A tyrosine on a helix of 6,7-dimethyl-8-ribityllumazine synthase is the landmark of this site, offering a binder both an aromatic face and a hydroxyl. Leucines and polar side chains share its helix, and a neighbouring helical stretch adds positive charges. Everything described here, structures and outcomes alike, is computed, and none of these binders has been made or assayed.

The target sequence is: MAKLGFVVSEFNRDITYQMELLGREHAQFLGADVAAVVYVPGVFDMPIAVKKMLCREDIDAVVTIGCVIQGETAHDEVVVNHAARKLMDLSLECNKPVTLGITGPKMSRADAQKRVDYSKRAVEAAVKLLQRLGGD

The starting design, an 88-residue minibinder, is: MTEEEKEELYLSFQEKFVEEFKKRYEESGGKESIAGSMQKTLDRFLDSVEDFLEDNPDLSDEDKEEITDELTRKVNRKIFEAKDELEQ

Structure prediction before any mutation:
């Protein structure tokens, strides 16, 4: 049974609570266990939480869940891109999947609301990676 | 649009979609999860926001954006509270 850790951003919580619920339900449907959930203030705060979670022996993969609504500054986009890059680095360093259930940046709130199922896709990707790459 | 009109709109949408969410879940007879009923209700909510904006083309872009954001936040919060009640 795959054991997943969720790292959930509290920024735009009106969206991310839905994403978390859908992700948890999809994990249950796939026969995976959500063994831990950690909440962080925003997407750029995910790397430290993900690193800590990947170090746990009882966590096989981490699913990140977040929502970034479009702003006018490129700074938010740059920060989100750097966070995602670091998450990929952590996945490779710890030899465990880290998947992205993050809407945005370039989205309105209405666009993000339409895409709350990104969490399901991230959960499914984590489970599939464990099945296809695991057992070595 | 006056602040009083906005507040009446927000309360109206909150009441309508909380009731639709509860009704959809209850009428599913256990065939639809709470999360599924929530997602379908919120899809219909977005359609209703689009309809409202189309019916009120004279609203400024600033008002349209504010109304959409406030409706989404307030309805999402009420749906979350209703979800907690249904799970008890």
């Amino acid at each position: 049974m795959a054991k997943l850790g969720f790292v959930v951003s509290e920024f735009n919580r009106d969206i991310t609570y839905q994403m978390e619920l859908l992700g948890r339900e999809h994990a249950q449907f796939l026969g995976a266990d959500v063994a831990a959930v950690v909440y962080v203030p925003g997407v750029f705060d995910m790397p430290i939480a993900v690193k800590k979670m990947l170090c746990r022996e009882d966590i096989d993969a981490v699913v990140t869940i977040g929502c970034v609504i479009q702003g006018e500054t490129a700074h938010d986009e740059v920060v989100v891109n750097h966070a995602a890059r670091k998450l990929m680095d952590l996945s490779l360093e710890c030899n465990k999947p880290v998947t992205l259930g993050i809407t945005g940046p370039k989205m309105s709130r209405a666009d993000a609301q339409k895409r709350v199922d990104y969490s399901k896709r991230a959960v499914e990707a984590a489970v599939k990676l464990l099945q296809r790459l695991g057992g070595d | 649009m006056t602040e009083e009109e906005k507040e009446e709109l927000y309360l109206s949408f909150q009441e309508k979609f909380v009731e639709e969410f509860k009704k959809r879940y209850e009428e599913s007879g256990g065939k639809e999860s709470i999360a599924g009923s929530m997602q379908k209700t919120l899809d219909r909510f977005l359609d209703s926001v689009e309809d409202f904006l189309e019916d009120n083309p004279d609203l400024s872009d600033e008002d349209k954006e504010e109304i959409t954001d406030e409706l989404t936040r307030k309805v999402n919060r009420k749906i979350f509270e209703a979800k907690d009640e249904l799970e008890q």

At the start, the binder's second helix lays Met38 against target Tyr17, Gln18 and Leu21, Gln39 against Leu22, and Leu46 against Ala110, Gln113 and Lys114. From its third helix, Asp69 forms a salt bridge with target Arg109, Asn76 hydrogen-bonds to Asp14, Gln18 and Gln113, and Phe80 rests on the landmark, Tyr17. In a binder loop, Ser33 hydrogen-bonds to target Glu25.

The first variant, R77F, scores above the starting design. The arginine, on the binder's third helix, has no stable partner, whereas the phenylalanine lies against target Arg13 and Asp14. A close approach of like charges, binder Arg73 and target Arg109, also disappears. Added packing and less repulsion probably both help, and the change is carried forward.

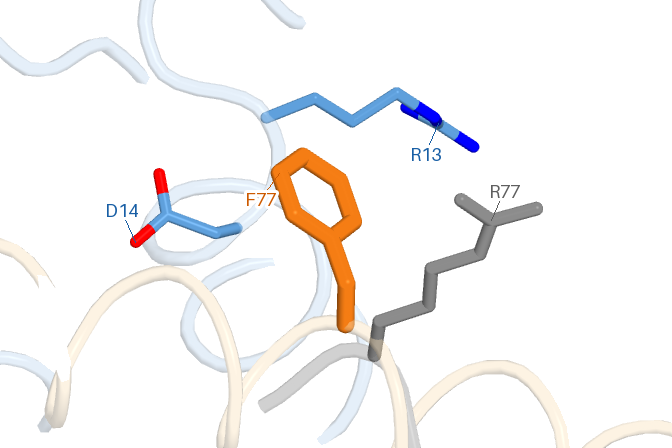
R77F beside target Arg13 and Asp14, with the old side chain in gray, the new one in orange and target residues in blue. The close-ups each come from a single predicted structure, whose polar contacts are dashed; only those that persist from model to model count as bonds in the text.

With Q39M, the modelled interface deteriorates sharply. The glutamine on the second helix sits against target Leu22, while methionine only grazes Gln18, Leu22 and Val116. The more hydrophobic side chain apparently finds no firm seat here, so Gln39 stays.

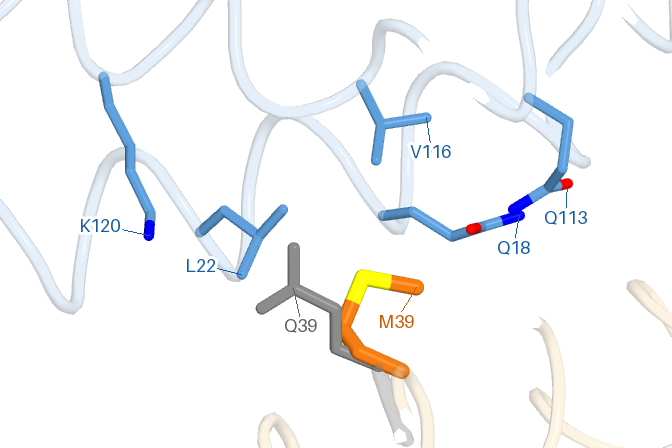
Q39M with target Gln18, Leu22, Gln113 and Val116.

N76L scores far below the running best. Asparagine's amide hydrogen-bonds to target Asp14, Gln18 and Gln113, and with leucine the binder can no longer be placed reliably. Leucine is similar in size but its side chain neither donates nor accepts hydrogen bonds, which suggests that this spot needs polar chemistry.

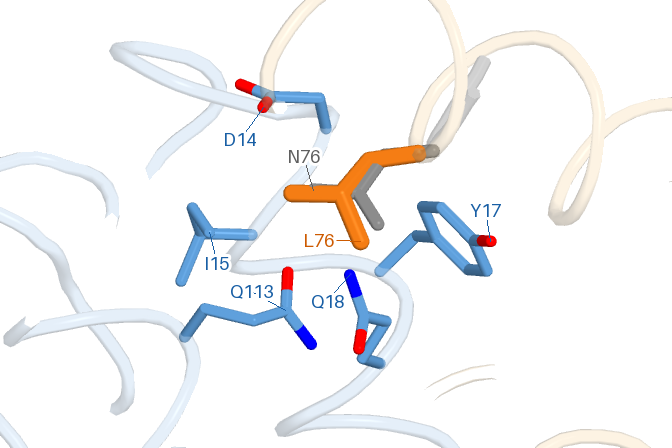
N76L, laid onto the earlier design's pose, among target Asp14, Tyr17, Gln18 and Gln113.

T68P scores about level with the running best and is not kept. The threonine only brushes target Ala110, and proline makes no lasting contact, while binder Arg73 settles against target Arg109. Proline usually strains a helix, but no net cost shows at this point on the third.

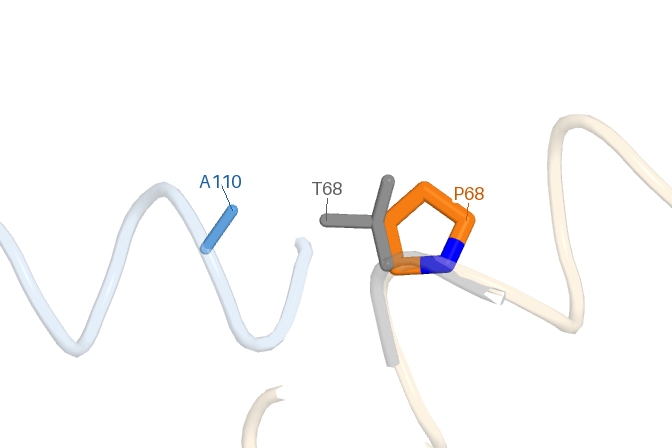
T68P near target Ala110.

The loop change S33N underperforms badly in silico. Serine's hydroxyl hydrogen-bonds to target Glu25, whereas asparagine holds on to nothing on the target. It can donate hydrogen bonds too, so the likely problem is reach or geometry.

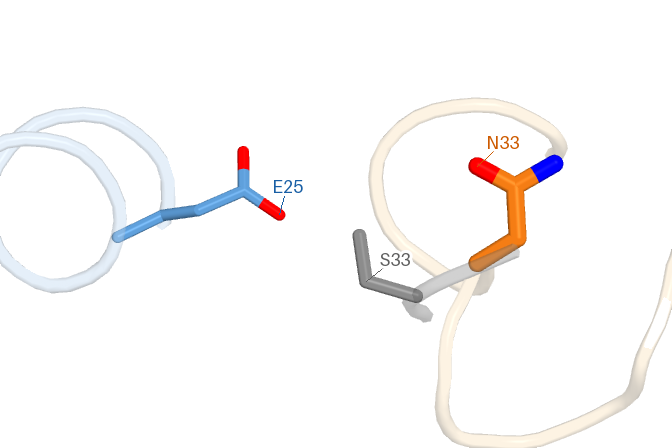
S33N near target Glu25.

With F80I, the modelled interface improves, and this becomes the running best. Phenylalanine engages only target Tyr17, while the smaller, branched isoleucine touches both Asp14 and Tyr17. Binder Asp84 gains a hydrogen bond to that tyrosine, and binder Leu42 and Leu46 gain packing on target Gln113 and Ala110, respectively. Binder Met38 loses target Gln18, and binder Phe77 loses Arg13, so the benefit may come from a general resettling of the helices.

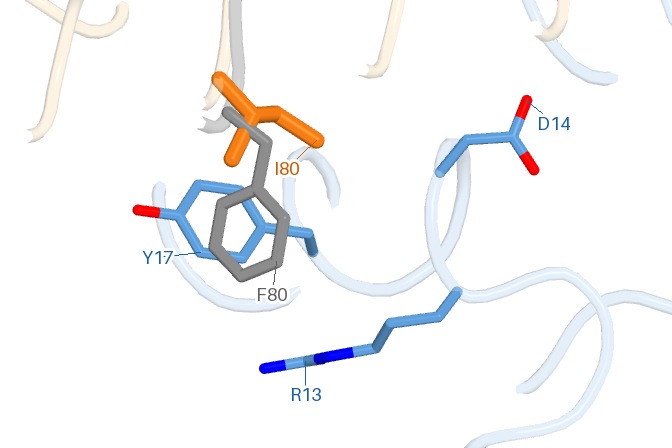
F80I with target Arg13, Asp14 and Tyr17.

K83Y, a turn further along the third helix, scores below the running best. Lysine lies along target Tyr17 and Leu21 and hydrogen-bonds to the former, but the new tyrosine keeps only Leu21. Binder Met38 regains target Gln18, which seems too little to offset the loss.

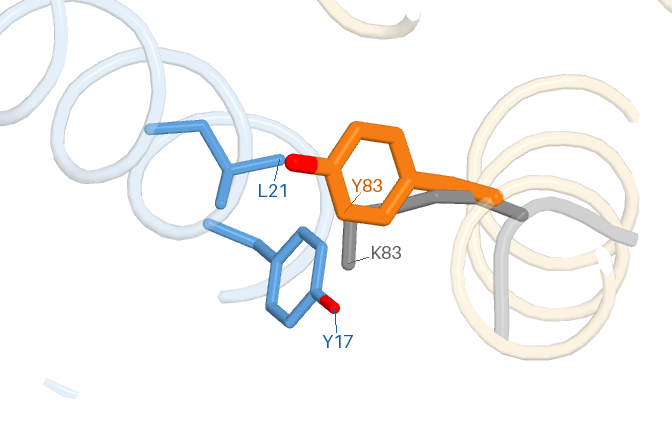
K83Y beside target Tyr17 and Leu21.

A35W underperforms in silico by a wide margin. The alanine, on the second helix, sits just within reach of target Leu21, Leu22 and Glu25. With tryptophan there is no dependable model of the complex, plausibly because the rigid indole is too large for the gap.

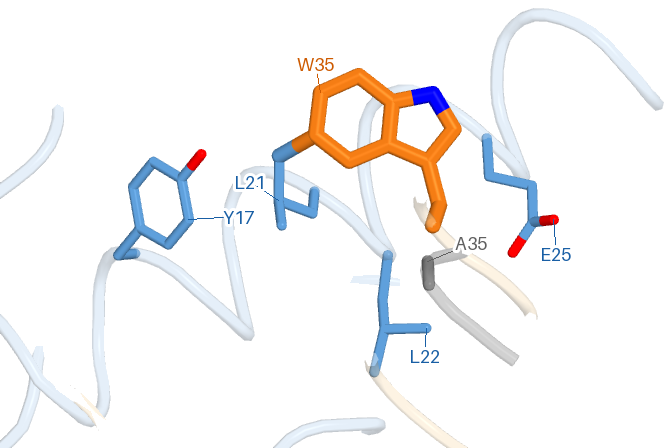
A35W with target Tyr17, Leu21, Leu22 and Glu25.

A35M+F77Y leaves the modelled interface about as good as before, and neither change is adopted. Methionine fills out against target Gln18, Leu21 and Leu22, and the tyrosine keeps phenylalanine's contact with target Asp14 while adding a hydrogen bond to its backbone. Binder Gln39 gains a hydrogen bond to target Gln18, but binder Ser33 loses its bond to Glu25. The gains and the loss may simply cancel.

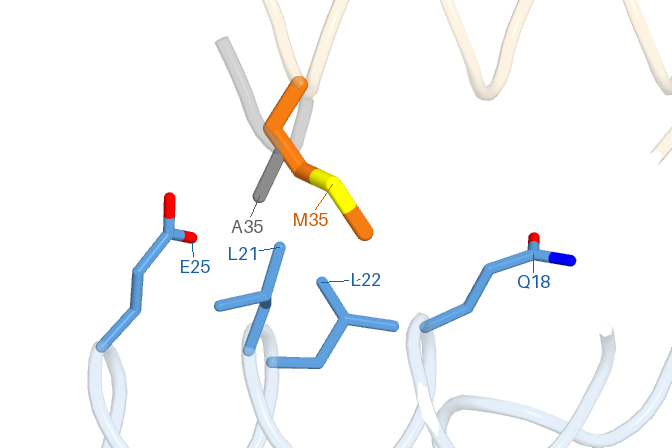
A35M with target Gln18, Leu21, Leu22 and Glu25.

D69Y+N76Y scores far below the running best. The pair removes both the salt bridge to target Arg109 and the amide that bonds to target Asp14, Gln18 and Gln113, and the binder's position becomes uncertain. Bulky rings probably suit these polar spots poorly, though their separate costs cannot be read from this variant.

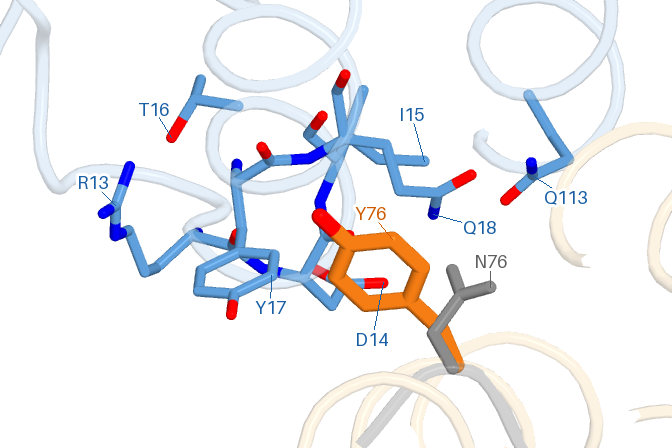
N76Y, laid onto the earlier design's pose, among target Asp14, Tyr17, Gln18 and Gln113.

K83Q underperforms the running best in silico. Glutamine preserves lysine's hydrogen bond and packing with target Tyr17 but gives up Leu21, while binder Met38 again picks up target Gln18. Together with K83Y, this suggests that in the present design lysine is useful because it spans both Tyr17 and Leu21.

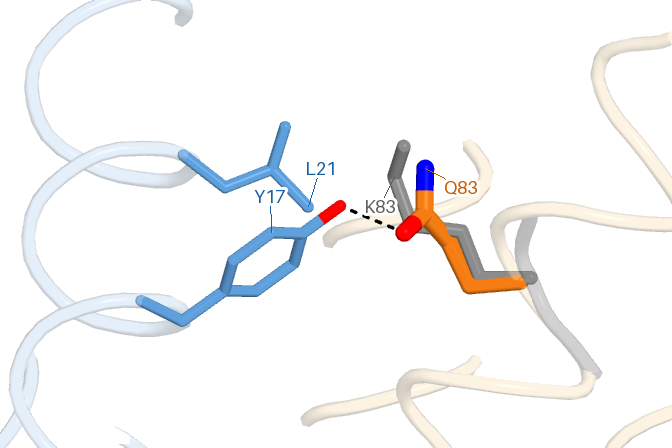
K83Q beside target Tyr17 and Leu21.

With S33R+L46Y, the modelled interface deteriorates severely. Arginine trades serine's hydrogen bond for a glancing contact with target Glu25, and tyrosine keeps leucine's contacts with target Ala110 and Gln113 but loses Lys114. Although binder Ala35 now meets target Leu22, binder Asp69 loses its salt bridge and Asn76 its bonds to target Asp14 and Gln113. One or both larger side chains may be pushing the binder out of register.

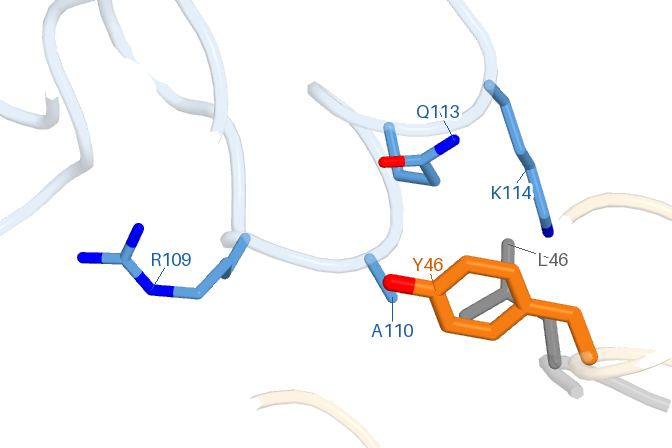
L46Y with target Arg109, Ala110, Gln113 and Lys114.

D69Q+K83M scores a long way below the running best. Neutral glutamine cannot form aspartate's salt bridge and scarcely reaches target Arg109. Methionine still spans target Tyr17 and Leu21 but lacks lysine's hydrogen bond. Elsewhere, binder Met38 gains target Gln18 and binder Leu42 loses Gln113. The missing polar interactions are the likely cause, in unknown proportions.

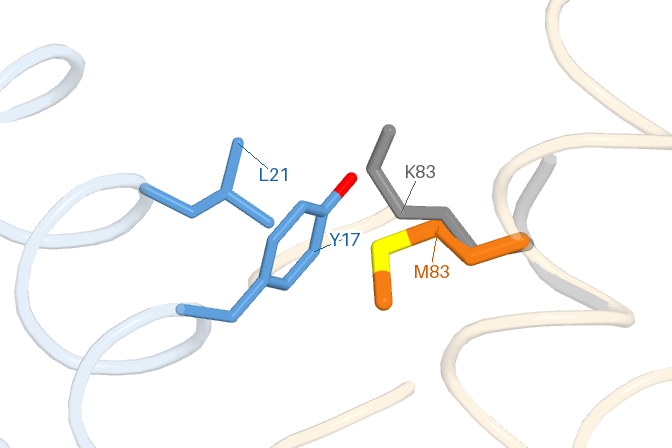
K83M beside target Tyr17 and Leu21.

In silico, N76T underperforms heavily. Threonine still touches target Asp14 and hydrogen-bonds to Gln113, but the bonds to Asp14 and Gln18 are gone. Polarity alone appears insufficient, since a short hydroxyl side chain does not bridge these partners as the amide does.

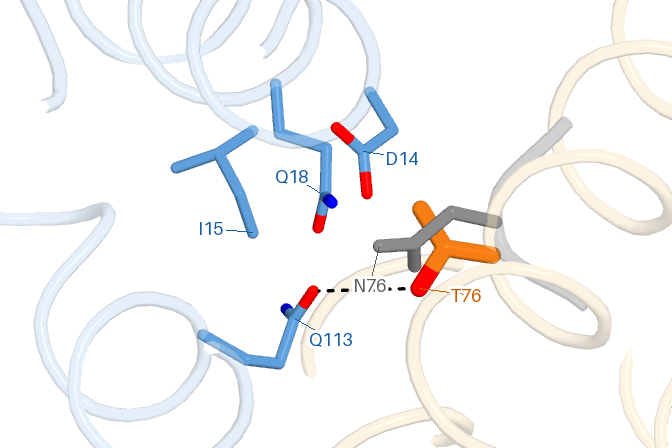
N76T among target Asp14, Ile15, Gln18 and Gln113.

T72E makes the modelled interface deteriorate steeply. Like threonine, glutamate lies against target Arg109, and it adds a hydrogen bond to the backbone of target Ala110. However, binder Asp69, a turn away on the third helix, loses its salt bridge to Arg109. A second carboxylate so close probably disrupts the existing pair.

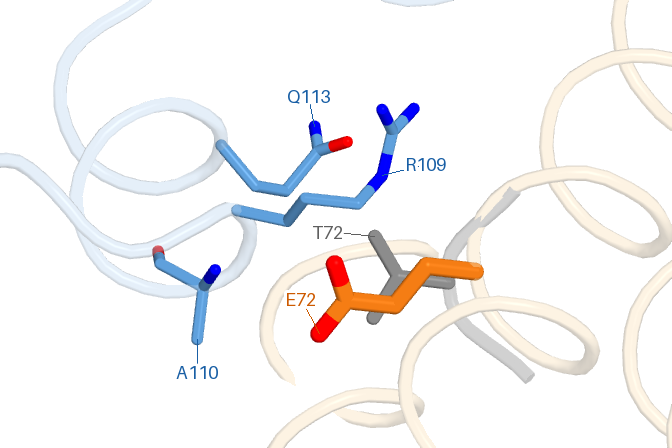
T72E with target Arg109, Ala110 and Gln113.

At the same position, T72V outperforms the running best in silico and is carried forward. Valine has nearly threonine's shape, with a methyl in place of the hydroxyl. It keeps the contact with target Arg109, adds packing on Ala110 and leaves the salt bridge intact. The spot seems to suit a compact nonpolar group, despite the charge nearby.

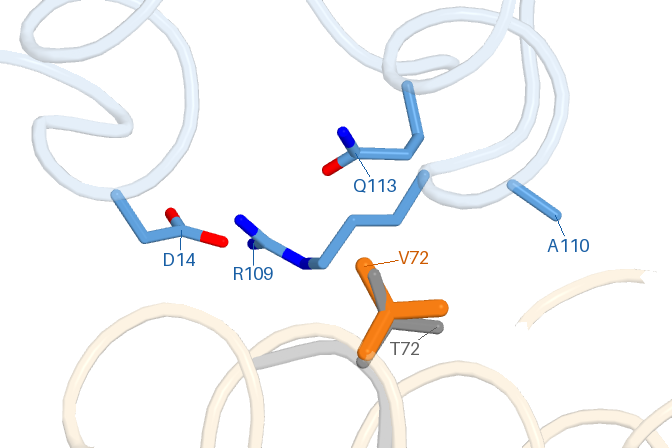
T72V with target Asp14, Arg109, Ala110 and Gln113.

A35L+K83Y scores above the running best, and both changes are kept. Alanine at this stage rests only on target Leu21, whereas leucine covers Leu21, Leu22 and Glu25. Tyrosine, as before, keeps Leu21 and gives up lysine's hold on target Tyr17. Binder Gln39 gains a hydrogen bond to target Gln18, and binder Ser33 loses its bond to Glu25. Since K83Y alone scores below an earlier running best, the leucine is a plausible source of the gain, but it is never tried alone and the two may cooperate.

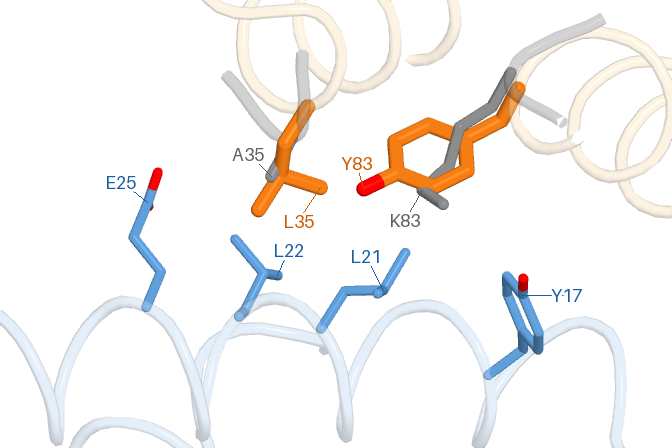
A35L+K83Y with target Tyr17, Leu21, Leu22 and Glu25.

Q39M, repeated on this background, scores about the same as the running best and is not kept. Methionine retains the packing on target Leu22 but drops the hydrogen bond to Gln18, and binder Leu46 loses target Ala110. The large penalty seen earlier is absent, perhaps because binder Leu35 now shares the covering of Leu22.

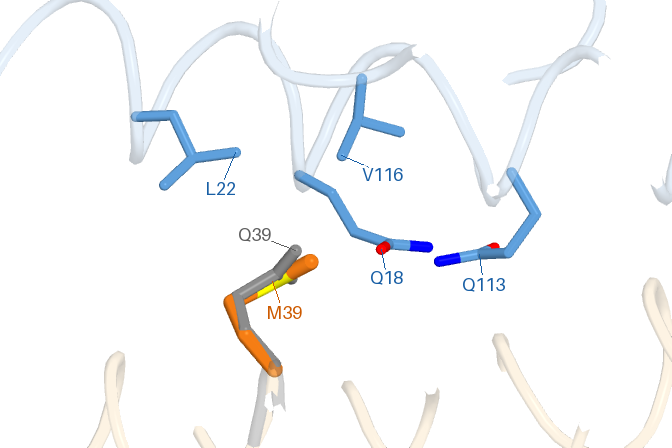
Q39M with target Gln18, Leu22, Gln113 and Val116.

The best design overall carries A35L+T72V+R77F+F80I+K83Y. It scores far above the start, and its interface is predicted with confidence.

Its sequence is: MTEEEKEELYLSFQEKFVEEFKKRYEESGGKESILGSMQKTLDRFLDSVEDFLEDNPDLSDEDKEEITDELVRKVNFKIIEAYDELEQ

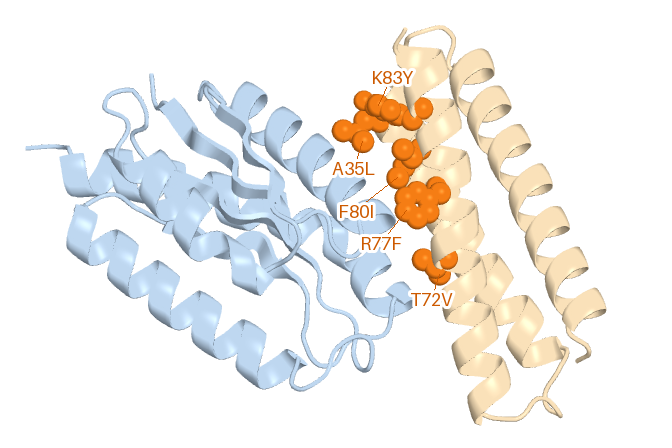
The whole final complex, with the target in pale blue, the binder in pale orange and the side chains that differ from the start as orange spheres.

Against this target, the predictions favor a few precise polar anchors surrounded by well-fitted nonpolar packing. The clearest anchor is binder Asn76, whose amide links target Asp14, Gln18 and Gln113. Binder Asp69, paired with target Arg109, appears to be another, since every variant that loses this salt bridge scores far lower, although Asp69 is never changed alone.

Around them, the favored binder side chains are valine at 72 against target Arg109 and Ala110, an aromatic ring at 77 against Asp14, and isoleucine at 80 against Asp14 and Tyr17, with binder Asp84 hydrogen-bonding to that tyrosine. The target's Leu21 and Leu22 are best covered by binder Leu35 together with Tyr83, beside Gln39, while binder Leu46 lies across target Ala110, Gln113 and Lys114. With alanine at binder position 35, the predictions prefer to keep Ser33, Gln39 and Lys83, so a change has to be judged along with its neighbours. They argue against replacing Asn76, placing a second acid at 72, or putting anything as bulky as tryptophan at 35.